Substitutions in a nanobody against a DUF4251 domain-containing protein

The target is a DUF4251 domain-containing protein from Bacteroidota.

Target sequence: MKKQTLFLLFLLLTMPGLLRAQSRMTFNNLPLTGTVEEMAGKLMAQGFTHLKTDKNMIYLKGRHLGRDCEVVLLATPLTQTIWKVHVALPKDLTWLSLKTNFSLLQKQLESQYGFAETYQTFQPPCSDGDGKELQALTGGKCTWMAVWKMAQGTLLMEIQARGLISLSYEDGANLTLKHEEEKLLLRNRP

Starting nanobody, numbered sequentially along the chain: QVQLQESGGGLVQAGGSLTLSCAVSGLTVSNYIMGWFRQAPGKEREFVAAIRVVPSITYYTDSVKGRFTISRDNAKNTVFLQMNSLKPEDTAVYYCAALVNDPLSDYSIPEDYNYWGQGTQVTVSS

Here is the predicted structure of the unmutated complex.
């Protein structure tokens, strides 16, 4: 075999980890890797401020997609590994503002992540355009979501009953880790 | 009054199949995360499967992936668990549960669920 051919074959055999590397979910260009405390430190270096820490969650305040937000960093129960970032945008007072902001954010996110699956329905007799949309939303009669199911995990954007848009960035690899840690925790209970 | 009622449990031989049903009243399943949990004798209640009904996102514990399928029928307000390739280790009481759609709630943690059924026994014989 030629020396160059042997070298290329050796490189392919010695890089299996790169060929198996799983894409990772990112938030503000930071991968959801390491501990929730490490992730909080990286976000604070971007200008986020700490609000509180509660069990497996760290609450921060900062900016995302050009908007003020509160975020919650969610940790796995044993290793405290970051697996999810939840983003709450500021509350809106009108249905029109919610719809408009949702549409703008969906276009922005689609430019980055590709086409979302979209769900935009009211439970009858409620409907969009009836003038009672906020009442239907707070009453649990409205679904307004965009979902990106991707190799690295799931991104979910929704209008919540409390009258705000939220985003959830979920890392697929660390969701698996979360489930494994929960199984280990159950085995080790007295 | 919210009620969740499981049915479809019973005795089945290893390798067999069962379909569990959860009929729901007092809430609309499309507005909740719906979950299945199981409890074997002497063990704590463990997560099996969950569905966010709209959008339809499903979650499974690793030991049931590829064998169990969670689904729903919105017209009947009913959630299902199709269990295939059953093993003796699947023997347990199976519970249906509903979790309020709170983005900080954990679908895999039984203590986060707001409403529970009474359970249905599944027994898998060798």
């Amino acid at each position: 075999m030629k020396k160059q051919t042997l070298f290329l074959l050796f490189l392919l055999l010695t890089m299996p980890g790169l060929l198996r590397a799983q894409s990772r979910m990112t938030f503000n260009n930071l991968p959801l890797t390491g501990t929730v405390e490490e992730m909080a430190g990286k976000l604070m270096a971007q200008g986020f401020t700490h609000l509180k820490t509660d069990k497996n969650m760290i609450y921060l305040k900062g900016r995302h997609l050009g908007r003020d937000c509160e975020v919650v960093l969610l940790a796995t129960p044993l290793t405290q590994t970051i697996w999810k970032v939840h983003v709450a945008l500021p509350k809106d007072l009108t249905w029109l503002s919610l719809k408009t902001n949702f549409s703008l954010l969906q276009k922005q996110l689609e430019s980055q992540y590709g086409f979302a699956e979209t769900y935009q329905t009211f439970q009858p007799p409620c409907s969009d355009g009836d003038g009672k949309e906020l009442q239907a939303l707070t009453g649990g009669k409205c679904t307004w979501m965009a979902v990106w199911k991707m190799a690295q995990g799931t991104l979910l954007m929704e209008i919540q009953a409390r009258g705000l848009i939220s985003l959830s960035y979920e890392d697929g690899a660390n969701l698996t880790l979360k489930h494994e840690e929960e199984k280990l925790l159950l085995r080790n209970r007295p | 009054q919210v009620q969740l009622q499981e049915s479809g449990g019973g005795l089945v031989q290893a390798g067999g199949s069962l379909t569990l049903s959860c009929a729901v009243s007092g809430l609309t399943v499309s507005n909740y995360i719906m979950g299945w949990f199981r409890q074997a004798p002497g063990k704590e209640r463990e997560f099996v499967a969950a569905i966010r009904v709209v959008p339809s996102i499903t979650y499974y514990t690793d030991s049931v992936k590829g064998r169990f399928t969670i689904s729903r029928d919105n017209a009947k307000n009913t959630v299902f668990l199709q269990m295939n390739s059953l093993k003796p280790e699947d023997t347990a009481v199976y519970y249906c549960a509903a979790l309020v759609n709170d983005p900080l709630s954990d679908y895999s943690i039984p203590e986060d669920y707001n409403y529970w059924g009474q359970g249905t026994q599944v027994t898998v014989s060798s």

All structures and binding effects described here are computed, and none has been measured.

The first trial, I109V in CDR3, is predicted to leave binding about the same. The nanobody's I109 rests against E182 in a target helix, whereas valine, one carbon shorter, only grazes it. That contact seems to contribute little. The starting design remains the parent sequence, the one on which the next substitution is made.

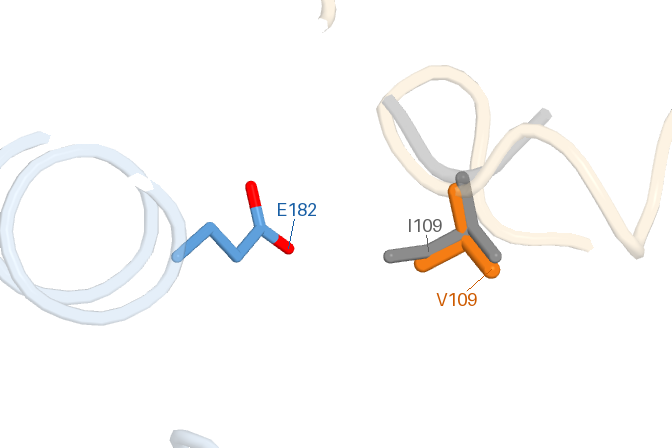
I109V beside target E182, with the old side chain in gray, the new one in orange and target residues in blue. Throughout, dashed lines are the polar contacts of just the one model drawn; the description keeps to bonds found in a majority of the models.

D106L, also in CDR3, is predicted to improve binding greatly. The aspartate forms a salt bridge with target K178 but also sits near the negatively charged target E182. Leucine gives up both interactions and only brushes target W83 and K178. Elsewhere, nanobody Y59 gains a hydrogen bond and packing with target E170, and nanobody P55 reaches target L156, while nanobody P103 stops packing against target Q160. With so little contact from the leucine itself, the benefit may come from relieving repulsion and letting the loops resettle. D106L joins the parent sequence.

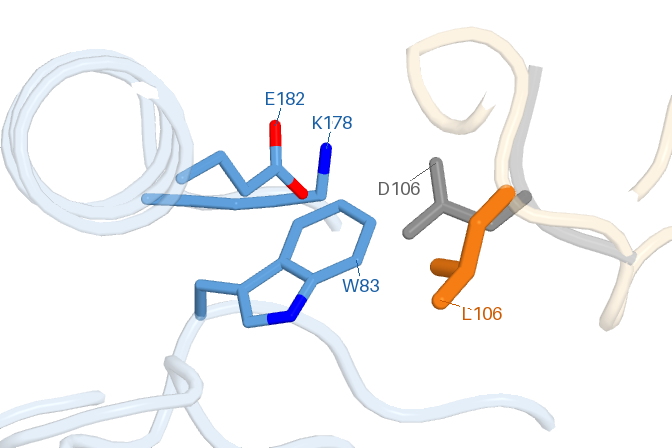
D106L with target W83, K178 and E182.

For the CDR3 substitution L104F, the prediction is severely impaired binding. Leucine lies against V72, L74 and H86 on the target's strands. The phenylalanine variant cannot be placed on the target with confidence, so its contacts are unknown, though a rigid ring may be an awkward fit here. The parent sequence keeps leucine.

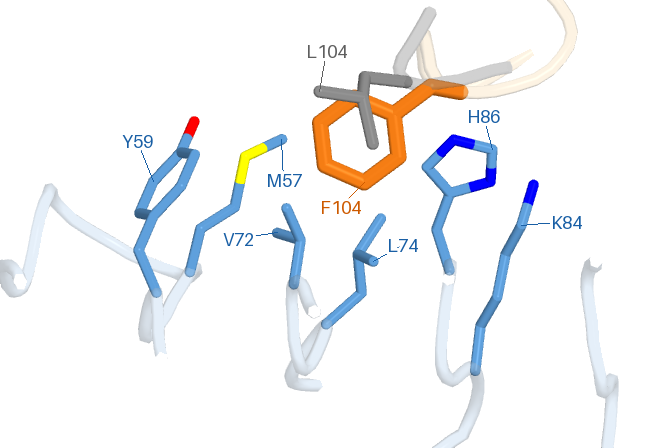
L104F, with the variant laid onto the earlier design's pose, among target M57, Y59, V72, L74, K84 and H86.

In CDR2, S56G is predicted to improve binding. Serine hydrogen-bonds to target K149 through its backbone, so glycine can make the same bond without a side chain. The neighboring nanobody I57 gains contact with target L156. Glycine permits backbone angles that other residues resist, which may help the loop settle against the strands. S56G is carried forward.

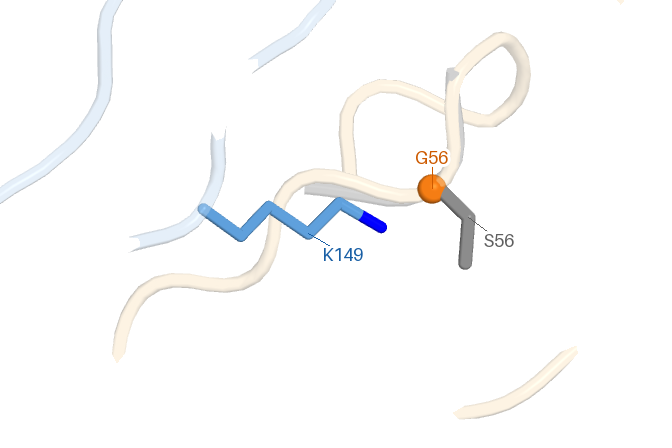
S56G beside target K149.

The CDR3 trial L104M is predicted to impair binding. Methionine keeps the leucine's contacts with target V72 and H86 and extends to target M57 and L74. The contacts alone do not explain the loss, although holding a flexible side chain still may cost more than the extra reach returns. The substitution is dropped.

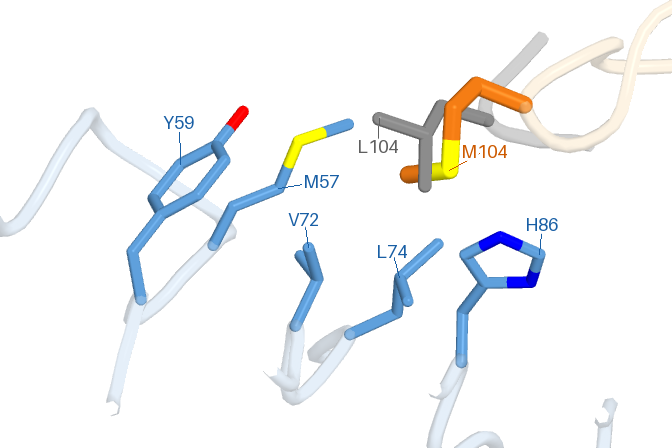
L104M among target M57, Y59, V72, L74 and H86.

With P55A in CDR2, predicted binding improves. Alanine retains proline's backbone hydrogen bonds to target Y119 and K149 and its packing against Y119, but no longer reaches target M145 or V147. In CDR1, V29 now lies against target G140, and S30 hydrogen-bonds to that glycine's backbone. Meanwhile, nanobody G56, I57 and P103 lose links to target K149, L156 and K84, respectively. Removing the proline ring may free the loops to find a better overall fit. P55A becomes part of the parent sequence.

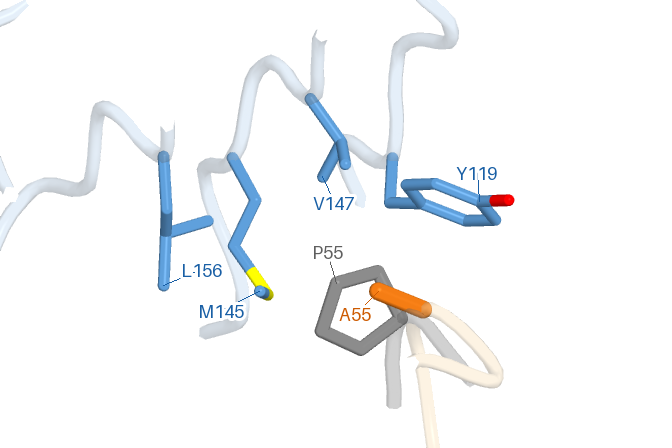
P55A with target Y119, M145, V147 and L156.

S108D in CDR3 is predicted to impair binding sharply. The serine hydrogen-bonds to both K178 and E182 of the target, as suits a hydroxyl that can accept and donate. Aspartate forms a salt bridge with K178 but brings a negative charge close to E182, recreating the arrangement removed at nanobody position 106. The salt bridge between nanobody R52 and target E158 also disappears. Repulsion from E182 plausibly outweighs the new attraction, and serine stays.

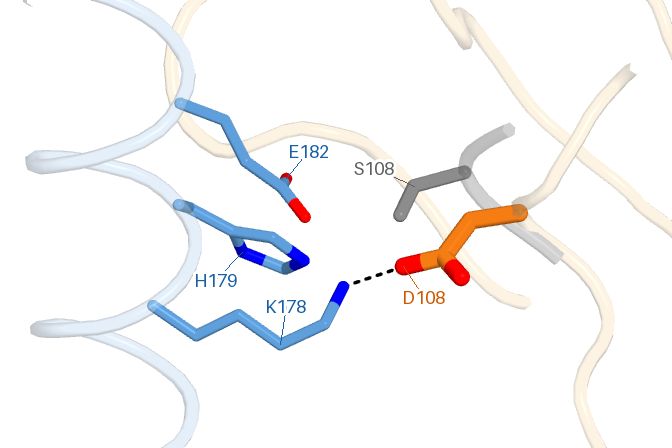
S108D with target K178, H179 and E182.

Predicted binding is greatly impaired by L104H in CDR3. In the current parent sequence, leucine contacts target M57, V72 and H86, and its backbone hydrogen-bonds to target K84. Histidine keeps only V72 and H86. Nanobody R52 also loses its salt bridge to target E158 and ends up near the positive K84. A polar ring is probably a poor match for this largely nonpolar patch, and it is not retained.

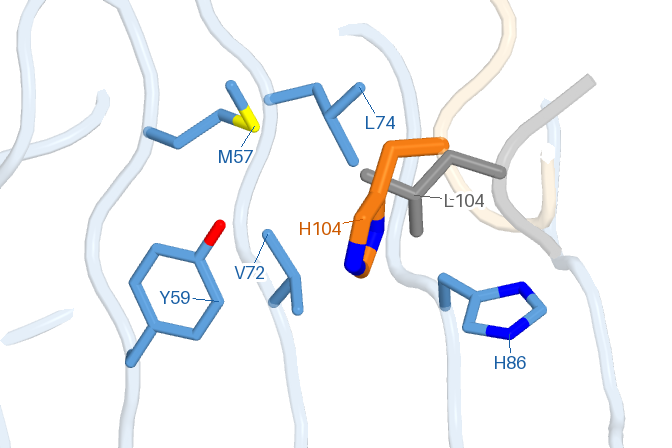
L104H among target M57, Y59, V72, L74 and H86.

The CDR2 substitution Y59Q is predicted to impair binding substantially. The nanobody's tyrosine lies against target E170 and L175 and hydrogen-bonds to E170. Glutamine still touches L175 and picks up packing and a hydrogen bond with target H179, but it loses E170 altogether. This suggests that tyrosine's broad ring and distant hydroxyl are worth more than the replacement contacts. The parent sequence is unchanged.

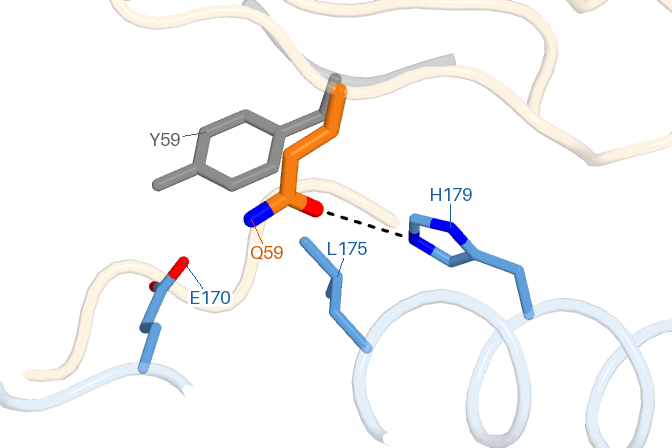
Nanobody Y59Q with target E170, L175 and H179.

Tried on the current parent sequence, L104F is again predicted to impair binding severely. This time the model shows phenylalanine preserving the leucine's contacts with target M57, V72, H86 and K84, so the local contacts do not account for the result. Farther away, nanobody Y59 loses its hold on target E170, perhaps because the bulkier ring shifts how the nanobody sits. Leucine is kept.

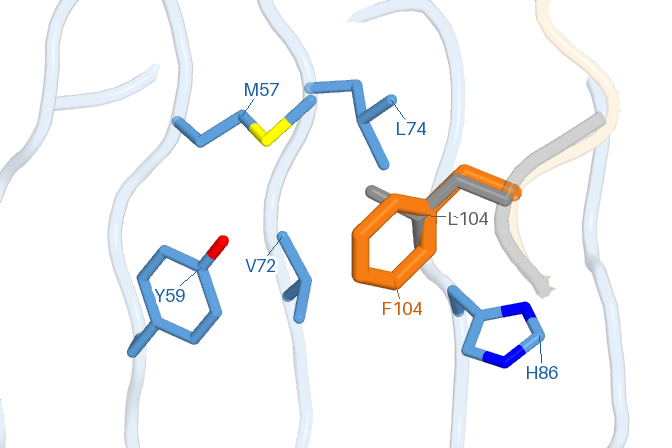
L104F among target M57, Y59, V72, L74 and H86.

Shrinking the same side chain with L104A is predicted to impair binding greatly. Alanine loses the packing against target M57, V72 and H86 and the backbone bond to K84, leaving only a faint touch on target L74. Nanobody V29 and S30 also let go of target G140. Since larger, smaller, more flexible and more polar replacements all fare worse, this patch appears to suit leucine's particular size and branched shape. The substitution is discarded.

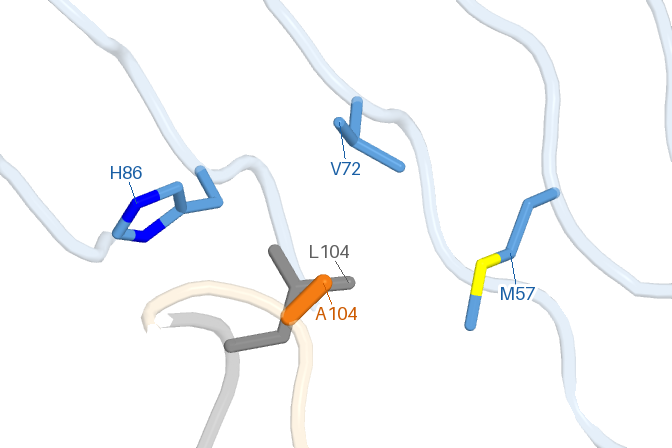
L104A with target M57, V72 and H86.

P103H, next door in CDR3, is predicted to impair binding heavily. Like proline, histidine lies against target R162 and hydrogen-bonds to target Q160 through its backbone, and it adds a backbone bond to target H86. However, nanobody A55 loses its bond to target K149, and nanobody Y59 separates from target E170. Proline's rigidity may hold CDR3 in a shape that lets the rest of the interface fit. It remains in the parent sequence.

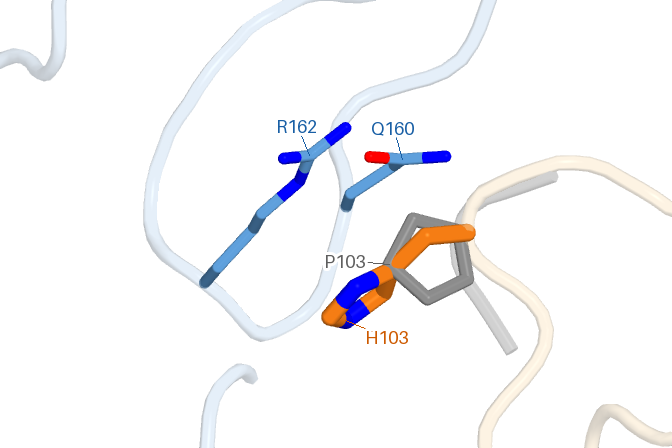
P103H with target Q160 and R162.

S105H in CDR3 is predicted to make no appreciable difference to binding. Serine only skims target K84, while histidine reaches target E158 and forms a hydrogen bond. Nanobody N31 and Y107 also gain packing against target T143 and L175, respectively. Why these additions bring no benefit is unclear, though a new hydrogen bond often just replaces one to water. The substitution is not carried forward.

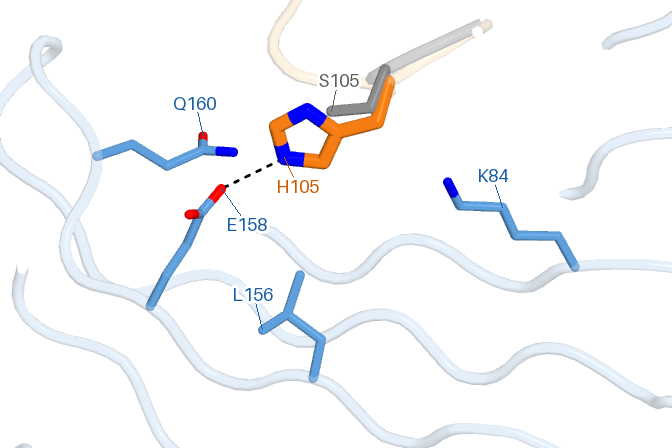
S105H with target K84, L156, E158 and Q160.

For Y107W in CDR3, the prediction is greatly impaired binding. Tyrosine rests on target H179 and hydrogen-bonds to both K178 and H179. Tryptophan, larger and lacking the hydroxyl, lies against target W83 and L175 instead, and nanobody Y59 loses target E170. The new nonpolar contacts apparently cannot replace tyrosine's fit to the polar face of the helix, so tyrosine stays.

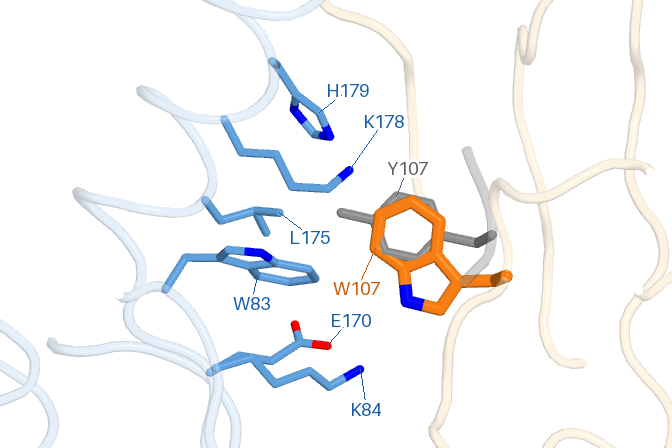
Y107W with target W83, K84, E170, L175, K178 and H179.

R52L in CDR2 is predicted to impair binding. Arginine packs against target L156 and forms a salt bridge with target E158. Leucine, shorter and uncharged, does neither and touches target M145 instead. Nanobody S30 also loses its hydrogen bonds to target G140. The lost charge pair is a likely cause, and the parent sequence keeps arginine.

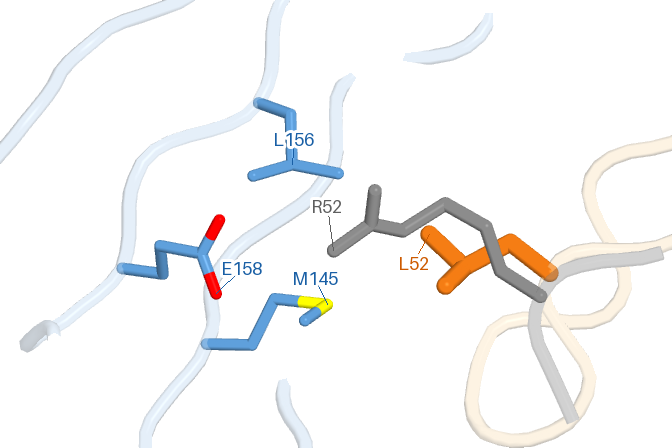
R52L with target M145, L156 and E158.

The best design overall carries D106L, S56G and P55A. It is predicted to bind far better than the starting nanobody, and its interface is modelled with confidence.

Final sequence: QVQLQESGGGLVQAGGSLTLSCAVSGLTVSNYIMGWFRQAPGKEREFVAAIRVVAGITYYTDSVKGRFTISRDNAKNTVFLQMNSLKPEDTAVYYCAALVNDPLSLYSIPEDYNYWGQGTQVTVSS

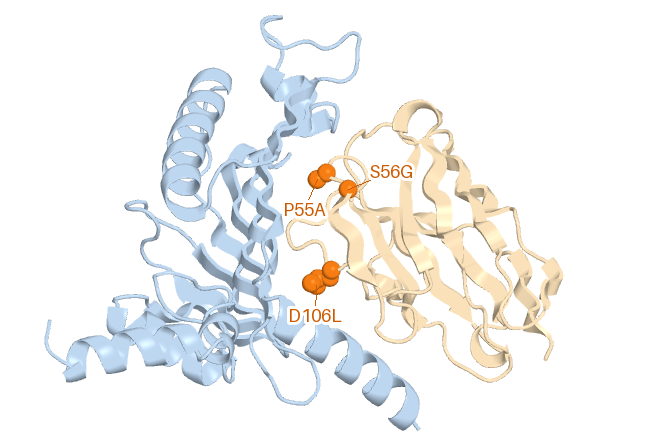
The whole final complex, with the target in pale blue, the nanobody in pale orange and side chains that differ from the start as orange spheres.

Against the target's strands, the predictions favor leucine at nanobody position 104 to cover M57, V72 and H86, a rigid proline beside it at 103, and arginine at 52 to pair with E158. Toward the helical side, they favor tyrosine at nanobody position 59 for target E170 and L175, tyrosine at 107 for target K178 and H179, and a small, neutral hydrogen-bonding side chain at 108 between target K178 and E182. Small residues are preferred at nanobody positions 55 and 56, near target Y119 and K149, while 105 and 109 tolerate the substitutions tried. CDR1 against target G140 and framework contacts, such as nanobody E44 with target R189, also form part of the modelled interface but were not varied.

The predictions argue against a negative charge at nanobody position 106 or 108, where pairing with target K178 also means approaching E182. They likewise disfavor changing the size or shape of the nanobody's L104, and trading its Y59, Y107 or R52 for a residue that makes new contacts at the expense of the existing polar ones.